The target is a DUF192 domain-containing protein from Coriobacteriaceae, or possibly one domain of it. The site is a patch of strands and loops, drawn mostly from the beginning of the chain.

Target sequence: MSFKYDIPCVATTRSGAEVPLSLRAAKTFRDKAIGYMGARSIAKFCGTVYSRGRSFHTLFMRIPVDVCWIGRFDPSNQSWPVVSLDASVAPWRILFAPRGAVGGIEVAPGTFTESDRPLLIRRLD

Starting nanobody: DVQLQASGGGSVQAGGSLRLSCVASQNISSMSFMGWYRQVPGSQRERVALILGDNIYYAGSVEGRFTISRDNAKNSIYLQMNNLKPEDSAVYYCRALKRYSYWGQGTQVTVSS

Modelled complex:
């Protein structure tokens, strides 16, 4: 299955590092339920944004995934605030949104570290 | 602050080619985002081509005709524009992201039929 990553973004981390991201939006219930199930890899800097969702699962995944929990999109800054990071979440886990999160972003494992987690993800138009 | 100097515009007949250059005042190898936009008077700037990490994005109207590239040694990005059409006429701006968006002054491209 080929994904179209049509949302260019940049994450800014706690140290001020900038990390490019190429995202796709999860729009359907199927997108949310399937995620990256069965995938052998996620392309570097690629991921999926779930603008609403209080839980993620990694059931049937073959690889770990970084999960960035996000707040409400801010159209004035074209950005999502990042609430927290669960780095390299192993397959066969269920995660629940922390307080303040309304959605999440799944990205390739090793995109971020917890010691230098992302704080803001800005969409580039 | 990043300063960007765009150049290479000019007049060309339809079917012709131009190569735009954008020189940055800071080392571009540390920048994760650089790209080209264009603007016709009375309209918003539109994305033409973008380098974001290892990914390259093109507007549909230019895909297959334009190629964006980067030369870290010359601190520059380029836009090779082939098979130019009159609708490509616009002011072309380069853009870089480092904490904030920075824009070049623009370079005019005029394509006559």
């Amino acid at each position: 299955m080929s994904f179209k990553y049509d949302i260019p973004c940049v994450a800014t981390t706690r140290s001020g590092a900038e990390v490019p991201l190429s995202l796709r939006a999860a729009k359907t219930f199927r997108d949310k339920a399937i995620g990256y199930m069965g995938a052998r890899s996620i392309a570097k800097f690629c991921g999926t944004v779930y603008s609403r969702g209080r839980s993620f699962h990694t059931l049937f995944m073959r690889i770990p995934v970084d999960v960035c929990w996000i707040g409400r999109f801010d159209p004035s800054n074209q950005s999502w605030p990042v609430v927290s990071l669960d780095a390299s979440v192993a397959p066969w886990r269920i995660l629940f949104a922390p307080r303040g999160a309304v959605g999440g972003i799944e990205v390739a494992p090793g995109t971020f570290t917890e010691s230098d987690r992302p704080l803001l993800i800005r969409r580039l138009d | 602050d990043v300063q960007l100097q765009a150049s290479g515009g000019g007049s060309v007949q339809a079917g012709g080619s131009l190569r735009l250059s954008c020189v940055a005042s800071q080392n571009i190898s540390s920048m994760s985002f650089m790209g080209w936009y264009r603007q016709v008077p009375g309209s918003q700037r539109e994305r033409v081509a973008l380098i974001l990490g290892d990914n390259i994005y093109y507007a549909g109207s230019v895909e297959g005709r334009f190629t964006i590239s980067r030369d870290n040694a010359k601190n520059s990005i380029y836009l090779q524009m082939n098979n130019l059409k009159p609708e490509d006429s616009a002011v072309y701006y380069c853009r870089a992201l480092k904490r904030y968006s920075y824009w070049g002054q623009g370079t005019q491209v005029t394509v006559s039929s």

Structures and binding effects alike are computed, not measured, and may be mistaken. Numbering runs sequentially along each chain, without an antibody scheme. Replaced residues are always the nanobody's, and the partners they touch are the target's.

## Candidate 1: position 57

Tyr57 to His changes CDR2. The starting nanobody cannot be placed reliably on the target, so the tyrosine has no known partners.

Predicted affinity is much higher, making this the current lead. His57 rests against Asp6 and Pro8 and hydrogen-bonds to Ser22. Its compact, polar ring probably fits this spot better than the longer tyrosine.

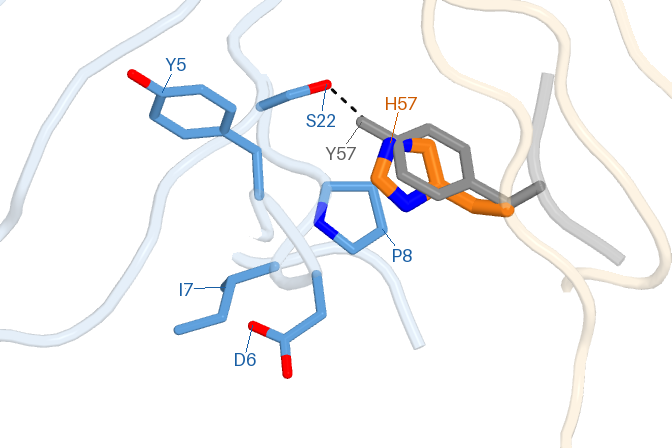
Tyr57 to His, with the old side chain gray, the new one orange, and target residues including Asp6, Pro8 and Ser22 blue. The close-ups each come from a single predicted structure, whose polar contacts are dashed; only those that persist from model to model count as bonds in the text.

## Candidate 2: positions 33, 52 and 99

Phe33 to Tyr alters a CDR1 contact with Pro20 and Leu124, and Leu52 to Met a CDR2 contact with Pro8, Pro20 and Leu21. In CDR3, Arg99 to Lys replaces a residue that touches Ala17, hydrogen-bonds to Ser15 and pairs backbones with Glu18.

The modelled interaction gets weaker. Met52 keeps leucine's partners, but Tyr33 loses Pro20, Lys99 loses Ser15, and the nanobody's Ser101 loses its backbone bond to Glu18. Any of these might contribute.

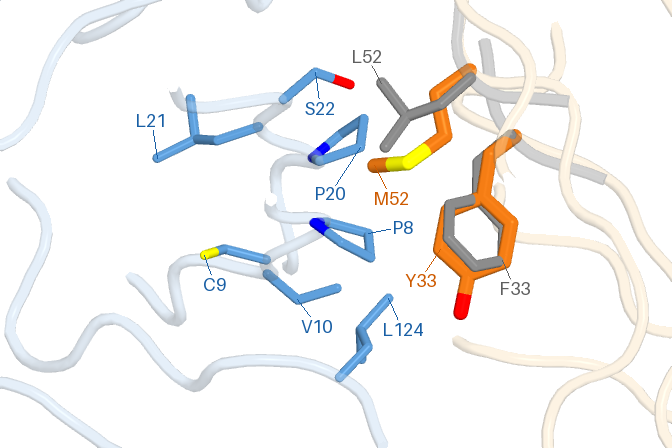
Leu52 to Met and Phe33 to Tyr, with the target's Pro8, Pro20, Leu21 and Leu124.

## Candidate 3: positions 57 and 95

His57 to Ile removes the ring beside Asp6, Pro8 and Ser22. Arg95 to His shortens a CDR3 residue that only grazes Glu18 and Leu124.

Predicted affinity decreases sharply, and the nanobody's placement becomes uncertain. Isoleucine's side chain cannot hydrogen-bond to Ser22, though losing arginine's charge could matter too.

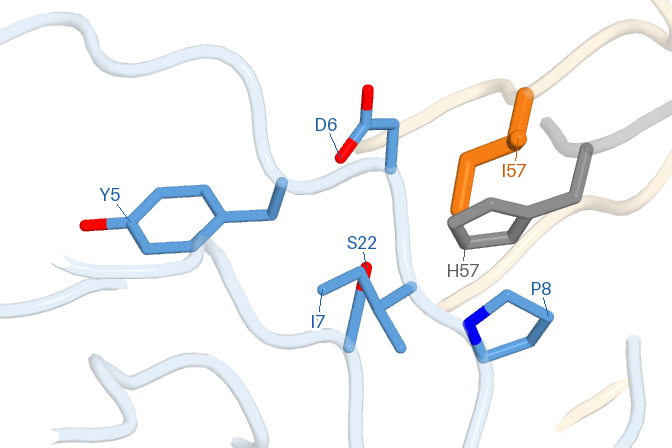
His57 to Ile, near the target's Asp6, Pro8 and Ser22.

## Candidate 4: position 95

Arg95 to Asp, alone, reverses the charge at that light contact with Glu18 and Leu124.

It is expected to hurt badly, leaving no dependable binding arrangement. Repulsion from the target's Glu18 is plausible, since charges act even without close contact.

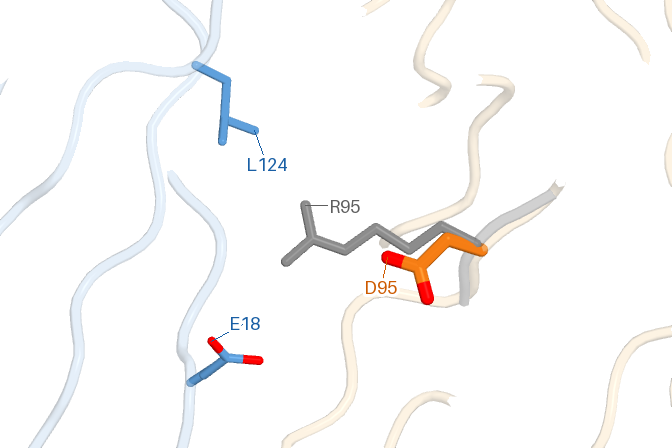
Arg95 to Asp, laid onto the earlier design's pose beside the target's Glu18 and Leu124.

## Candidate 5: positions 52 and 101

Leu52 to Ser puts a small polar group where leucine meets Pro8, Pro20 and Leu21. Ser101 to His enlarges a CDR3 residue that hydrogen-bonds to Glu18 through backbone and side chain.

Predicted affinity is far lower, with no trustworthy model of the complex. Lost hydrophobic contact, crowding near Glu18, or both could be responsible.

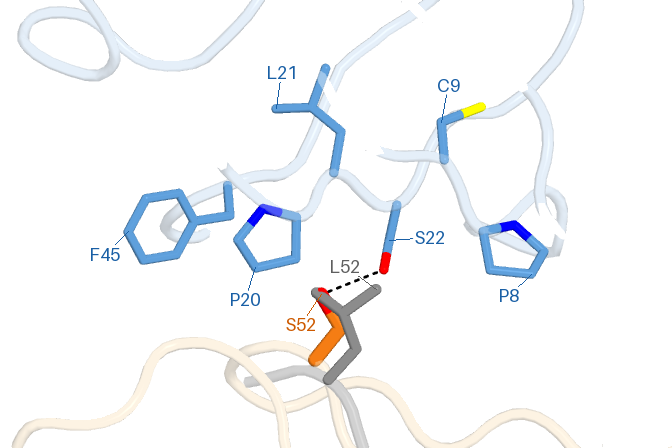
Leu52 to Ser, with the target's Pro8, Pro20 and Leu21.

## Candidate 6: positions 52, 99 and 100

Leu52 to Ile reshapes the same hydrophobic contact. Arg99 to Gly removes the side chain beside Ser15 and Ala17, and Tyr100 to Phe takes the hydroxyl off a ring touching Gly16.

The modelled interaction gets much stronger, and all three enter the current lead. Ile52 retains its partners, Gly99 keeps the backbone bond to Glu18, and Phe100 adds Ala17. The nanobody's Arg95 now forms a salt bridge with Glu18, and its Leu50 reaches Leu124. CDR3 may sit more snugly, but no single replacement can take the credit.

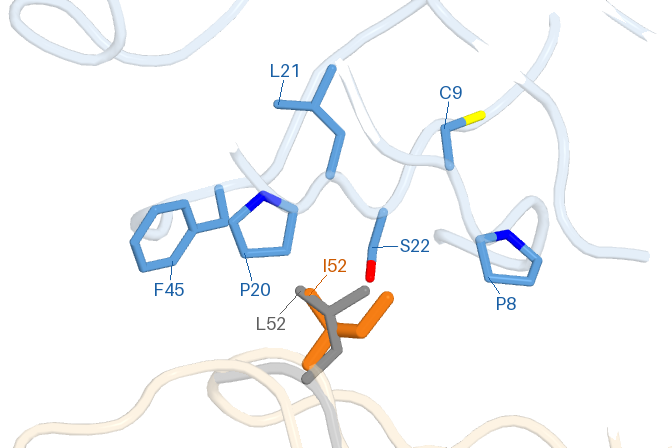
Leu52 to Ile, beside the target's Pro8, Pro20 and Leu21.

## Candidate 7: position 101

Ser101 to Ile puts a branched hydrocarbon where serine makes its hydrogen bonds to Glu18.

Predicted affinity decreases steeply. Ile101 touches Glu18 without bonding to it, while the nanobody loses Arg95's salt bridge and Phe100's contact with Ala17. The added bulk probably nudges CDR3 out of position.

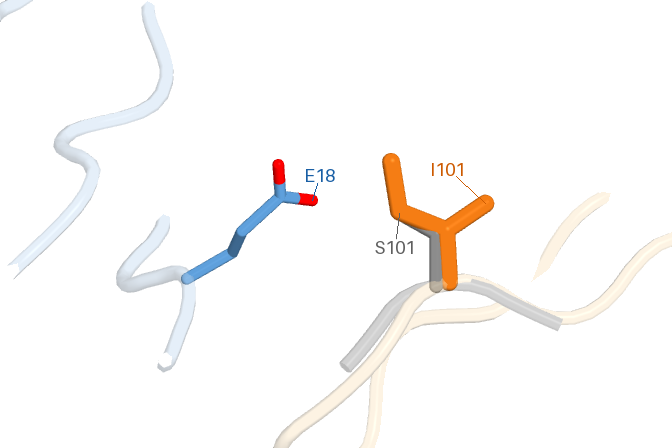
Ser101 to Ile, next to the target's Glu18.

## Candidate 8: positions 33, 97 and 100

Three hydrophobic contacts change: Phe33 to Gln at Pro20 and Leu124, Leu97 to Trp at Val10, Glu18 and Pro20, and Phe100 to Lys at Gly16 and Ala17.

Together they are expected to hurt considerably. Gln33 trades Leu124 for Phe45, Trp97 hydrogen-bonds to Glu18 but loses Val10, and Lys100 merely brushes Glu18. The new bond apparently cannot offset the lost nonpolar contact.

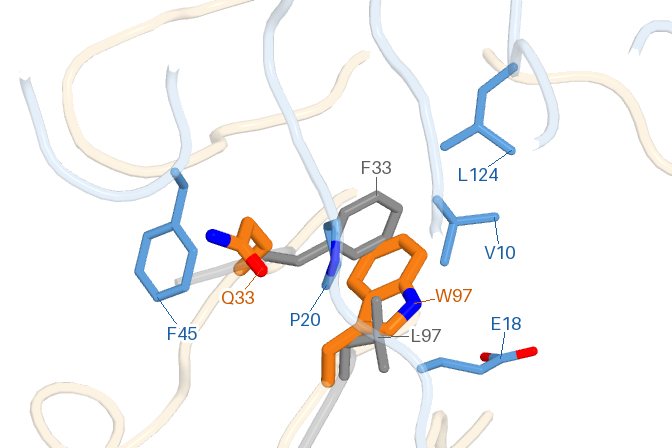
Leu97 to Trp and Phe33 to Gln, with the target's Val10, Glu18, Pro20, Phe45 and Leu124.

## Candidate 9: positions 55 and 101

Asn55 to Arg lengthens a CDR2 residue touching Ser22, while Ser101 to Gly removes the hydroxyl bonded to Glu18.

Predicted affinity is essentially unchanged, and the current lead stays. Arg55 reaches Tyr5 and Cys46, and Gly101 retains the backbone bond to Glu18. Smallness may matter more than the hydroxyl at 101, unless the replacements offset each other.

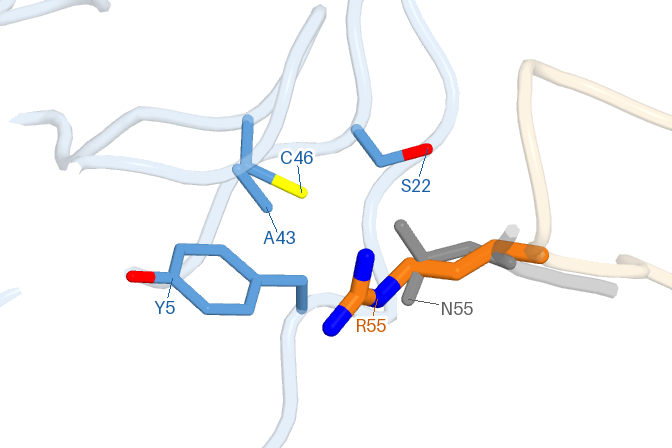
Asn55 to Arg, among the target's Tyr5, Ser22 and Cys46.

## Candidate 10: positions 32, 100 and 101

Ser32 to Thr enlarges a CDR1 residue against Phe45. Phe100 to Tyr restores the hydroxyl near Gly16 and Ala17, and Ser101 to Glu puts an acid beside Glu18.

The modelled interaction gets far weaker. Thr32 shifts to Val10, Glu18 and Pro20, Tyr100 loses contact, and Glu101 forms a salt bridge with Arg122. The nanobody's Arg95 and Gly99 both release Glu18, suggesting that charge repulsion may have rearranged the interface.

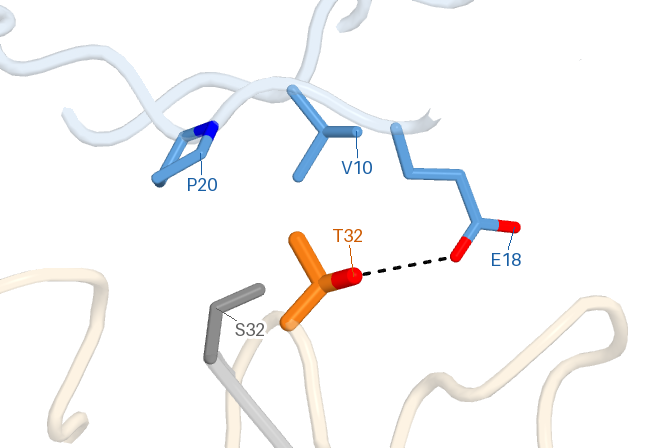
Ser32 to Thr, with the old binder laid onto the new pose near the target's Val10, Glu18 and Pro20.

## Candidate 11: positions 57, 97 and 99

His57 to Trp enlarges the ring by Ser22, and Leu97 to Val shortens the contact with Val10, Glu18 and Pro20. Gly99 to Asn adds a side chain where the backbone bonds to Glu18.

Predicted affinity is much lower, and no convincing placement emerges. Tryptophan may be too large or valine too short, but the effects cannot be separated.

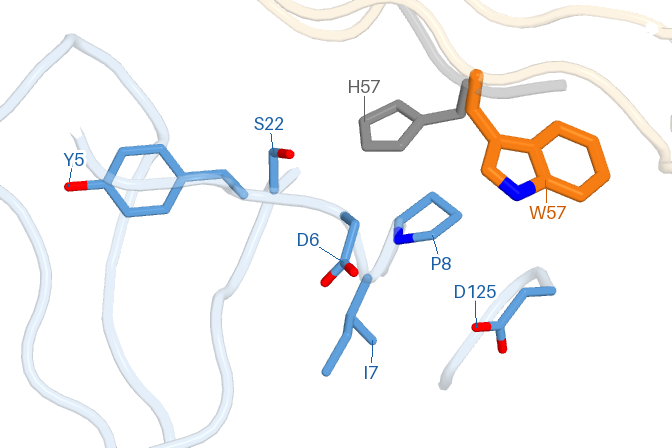
His57 to Trp, near the target's Asp6, Pro8 and Ser22.

## Candidate 12: positions 50 and 97

Leu50 to Asn makes a CDR2 contact with Pro8 and Leu124 polar. Leu97 to Ala trims the side chain lying across Val10, Glu18 and Pro20.

The pair is expected to hurt greatly. Asn50 only skims Pro8, Ala97 makes no lasting contact, and the nanobody's Phe33 loses Leu124. Too much hydrophobic surface is probably left uncovered.

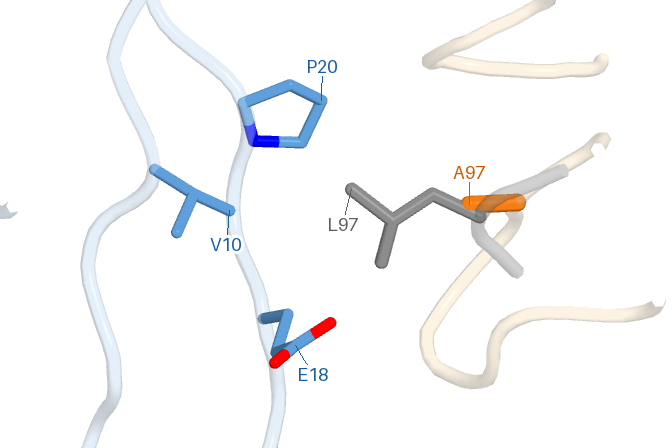
Leu97 to Ala, with the target's Val10, Glu18 and Pro20.

## Candidate 13: positions 53 and 55

In CDR2, Gly53 to Glu adds an acid at a position with no regular partner, and Asn55 to Ile replaces the amide touching Ser22.

Predicted affinity increases, and both join the current lead. Glu53 lies against Lys44 and Phe45, forming a salt bridge with the lysine, while Ile55 meets Tyr5. The nanobody's Ile52 gives up Leu21, but the new charge pairing, the hydrophobic contact or both seem to outweigh that.

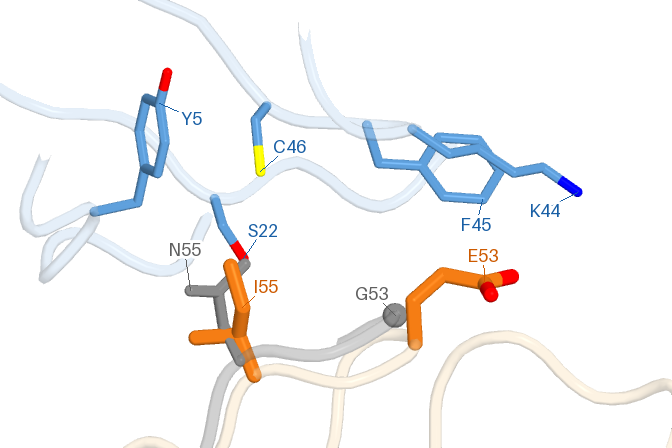
Asn55 to Ile and Gly53 to Glu, with the target's Tyr5, Lys44 and Phe45.

## Candidate 14: positions 30, 31 and 98

Ser30 to Ala and Met31 to Phe in CDR1 accompany Lys98 to Arg in CDR3. None of the original residues consistently touches the target.

The modelled interaction holds about level, so none is kept. The new residues also stay clear of the target, which likely explains it.

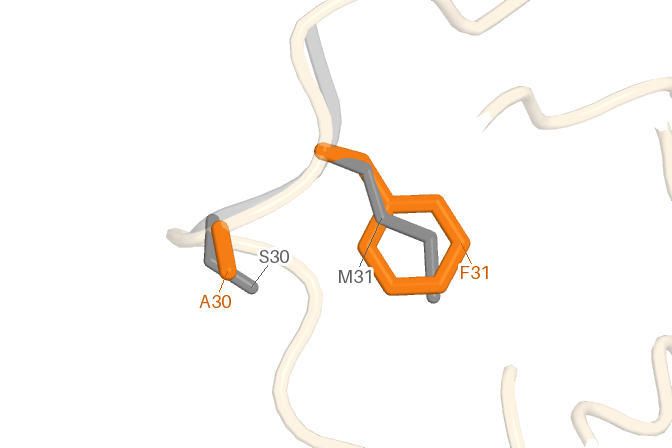
Ser30 to Ala and Met31 to Phe, with no target residue close enough to draw.

## Candidate 15: position 98

Lys98 to Arg now appears alone, preserving the charge at a position without a partner.

Predicted affinity again stays about the same, as does the current lead. Arginine finds no partner either.

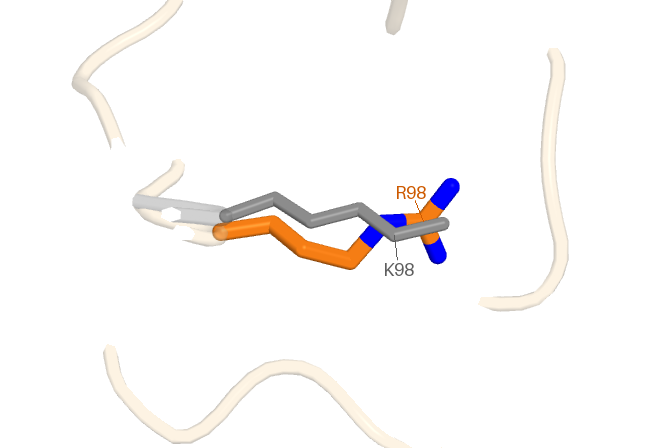
Lys98 to Arg, with no target residue near enough to show.

## Candidate 16: positions 52, 97 and 101

Ile52 to Val shortens the contact with Pro8 and Pro20. Leu97 to Tyr puts a ring at Val10, Glu18 and Pro20, and Ser101 to Leu enlarges the residue bonded to Glu18.

Predicted affinity decreases heavily, and the binding arrangement is unresolved. Leu101 may intrude as Ile101 seemed to, though the other replacements could contribute.

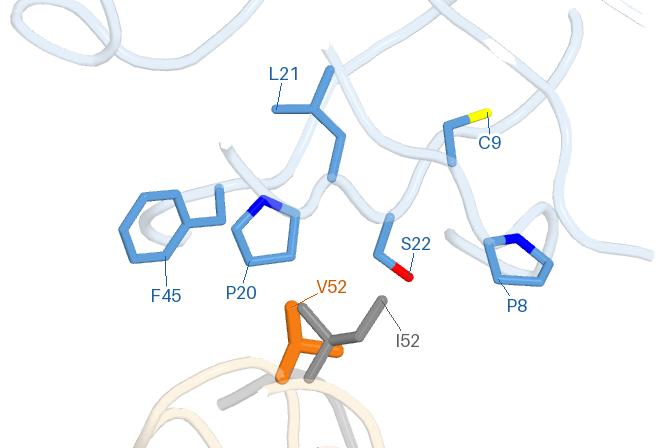
Ile52 to Val, beside the target's Pro8 and Pro20.

## What this target wants

The best design is candidate 13, with a confidently modelled interface and far higher predicted affinity than the start. It carries Tyr57 to His, Leu52 to Ile, Arg99 to Gly, Tyr100 to Phe, Gly53 to Glu and Asn55 to Ile.

Final nanobody: DVQLQASGGGSVQAGGSLRLSCVASQNISSMSFMGWYRQVPGSQRERVALIIEDIIHYAGSVEGRFTISRDNAKNSIYLQMNNLKPEDSAVYYCRALKGFSYWGQGTQVTVSS

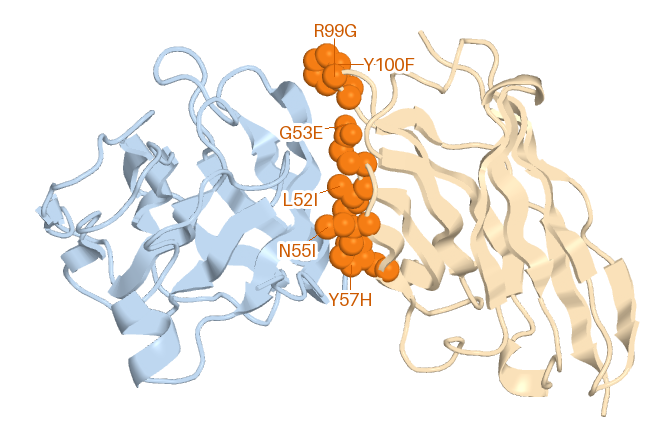
The final complex, with the target pale blue, the nanobody pale orange and side chains that differ from the start as orange spheres.

The predictions favor hydrophobic cover for the target's Pro8, Val10, Pro20 and Leu124, supplied by the nanobody's Phe33, Leu50, Ile52 and Leu97. Alongside, they favor histidine at binder position 57 for Ser22, and an acid at 53 for Lys44 together with isoleucine at 55 for Tyr5.

Around the target's Glu18, they favor a positive Arg95, a backbone bond from Gly99 and a small residue at 101, with Phe100 covering the target's Gly16 and Ala17. They disfavor an acid at 95 and bulk at 101. Making the hydrophobic contacts polar or much smaller also looks unfavorable, though that evidence comes from combined replacements.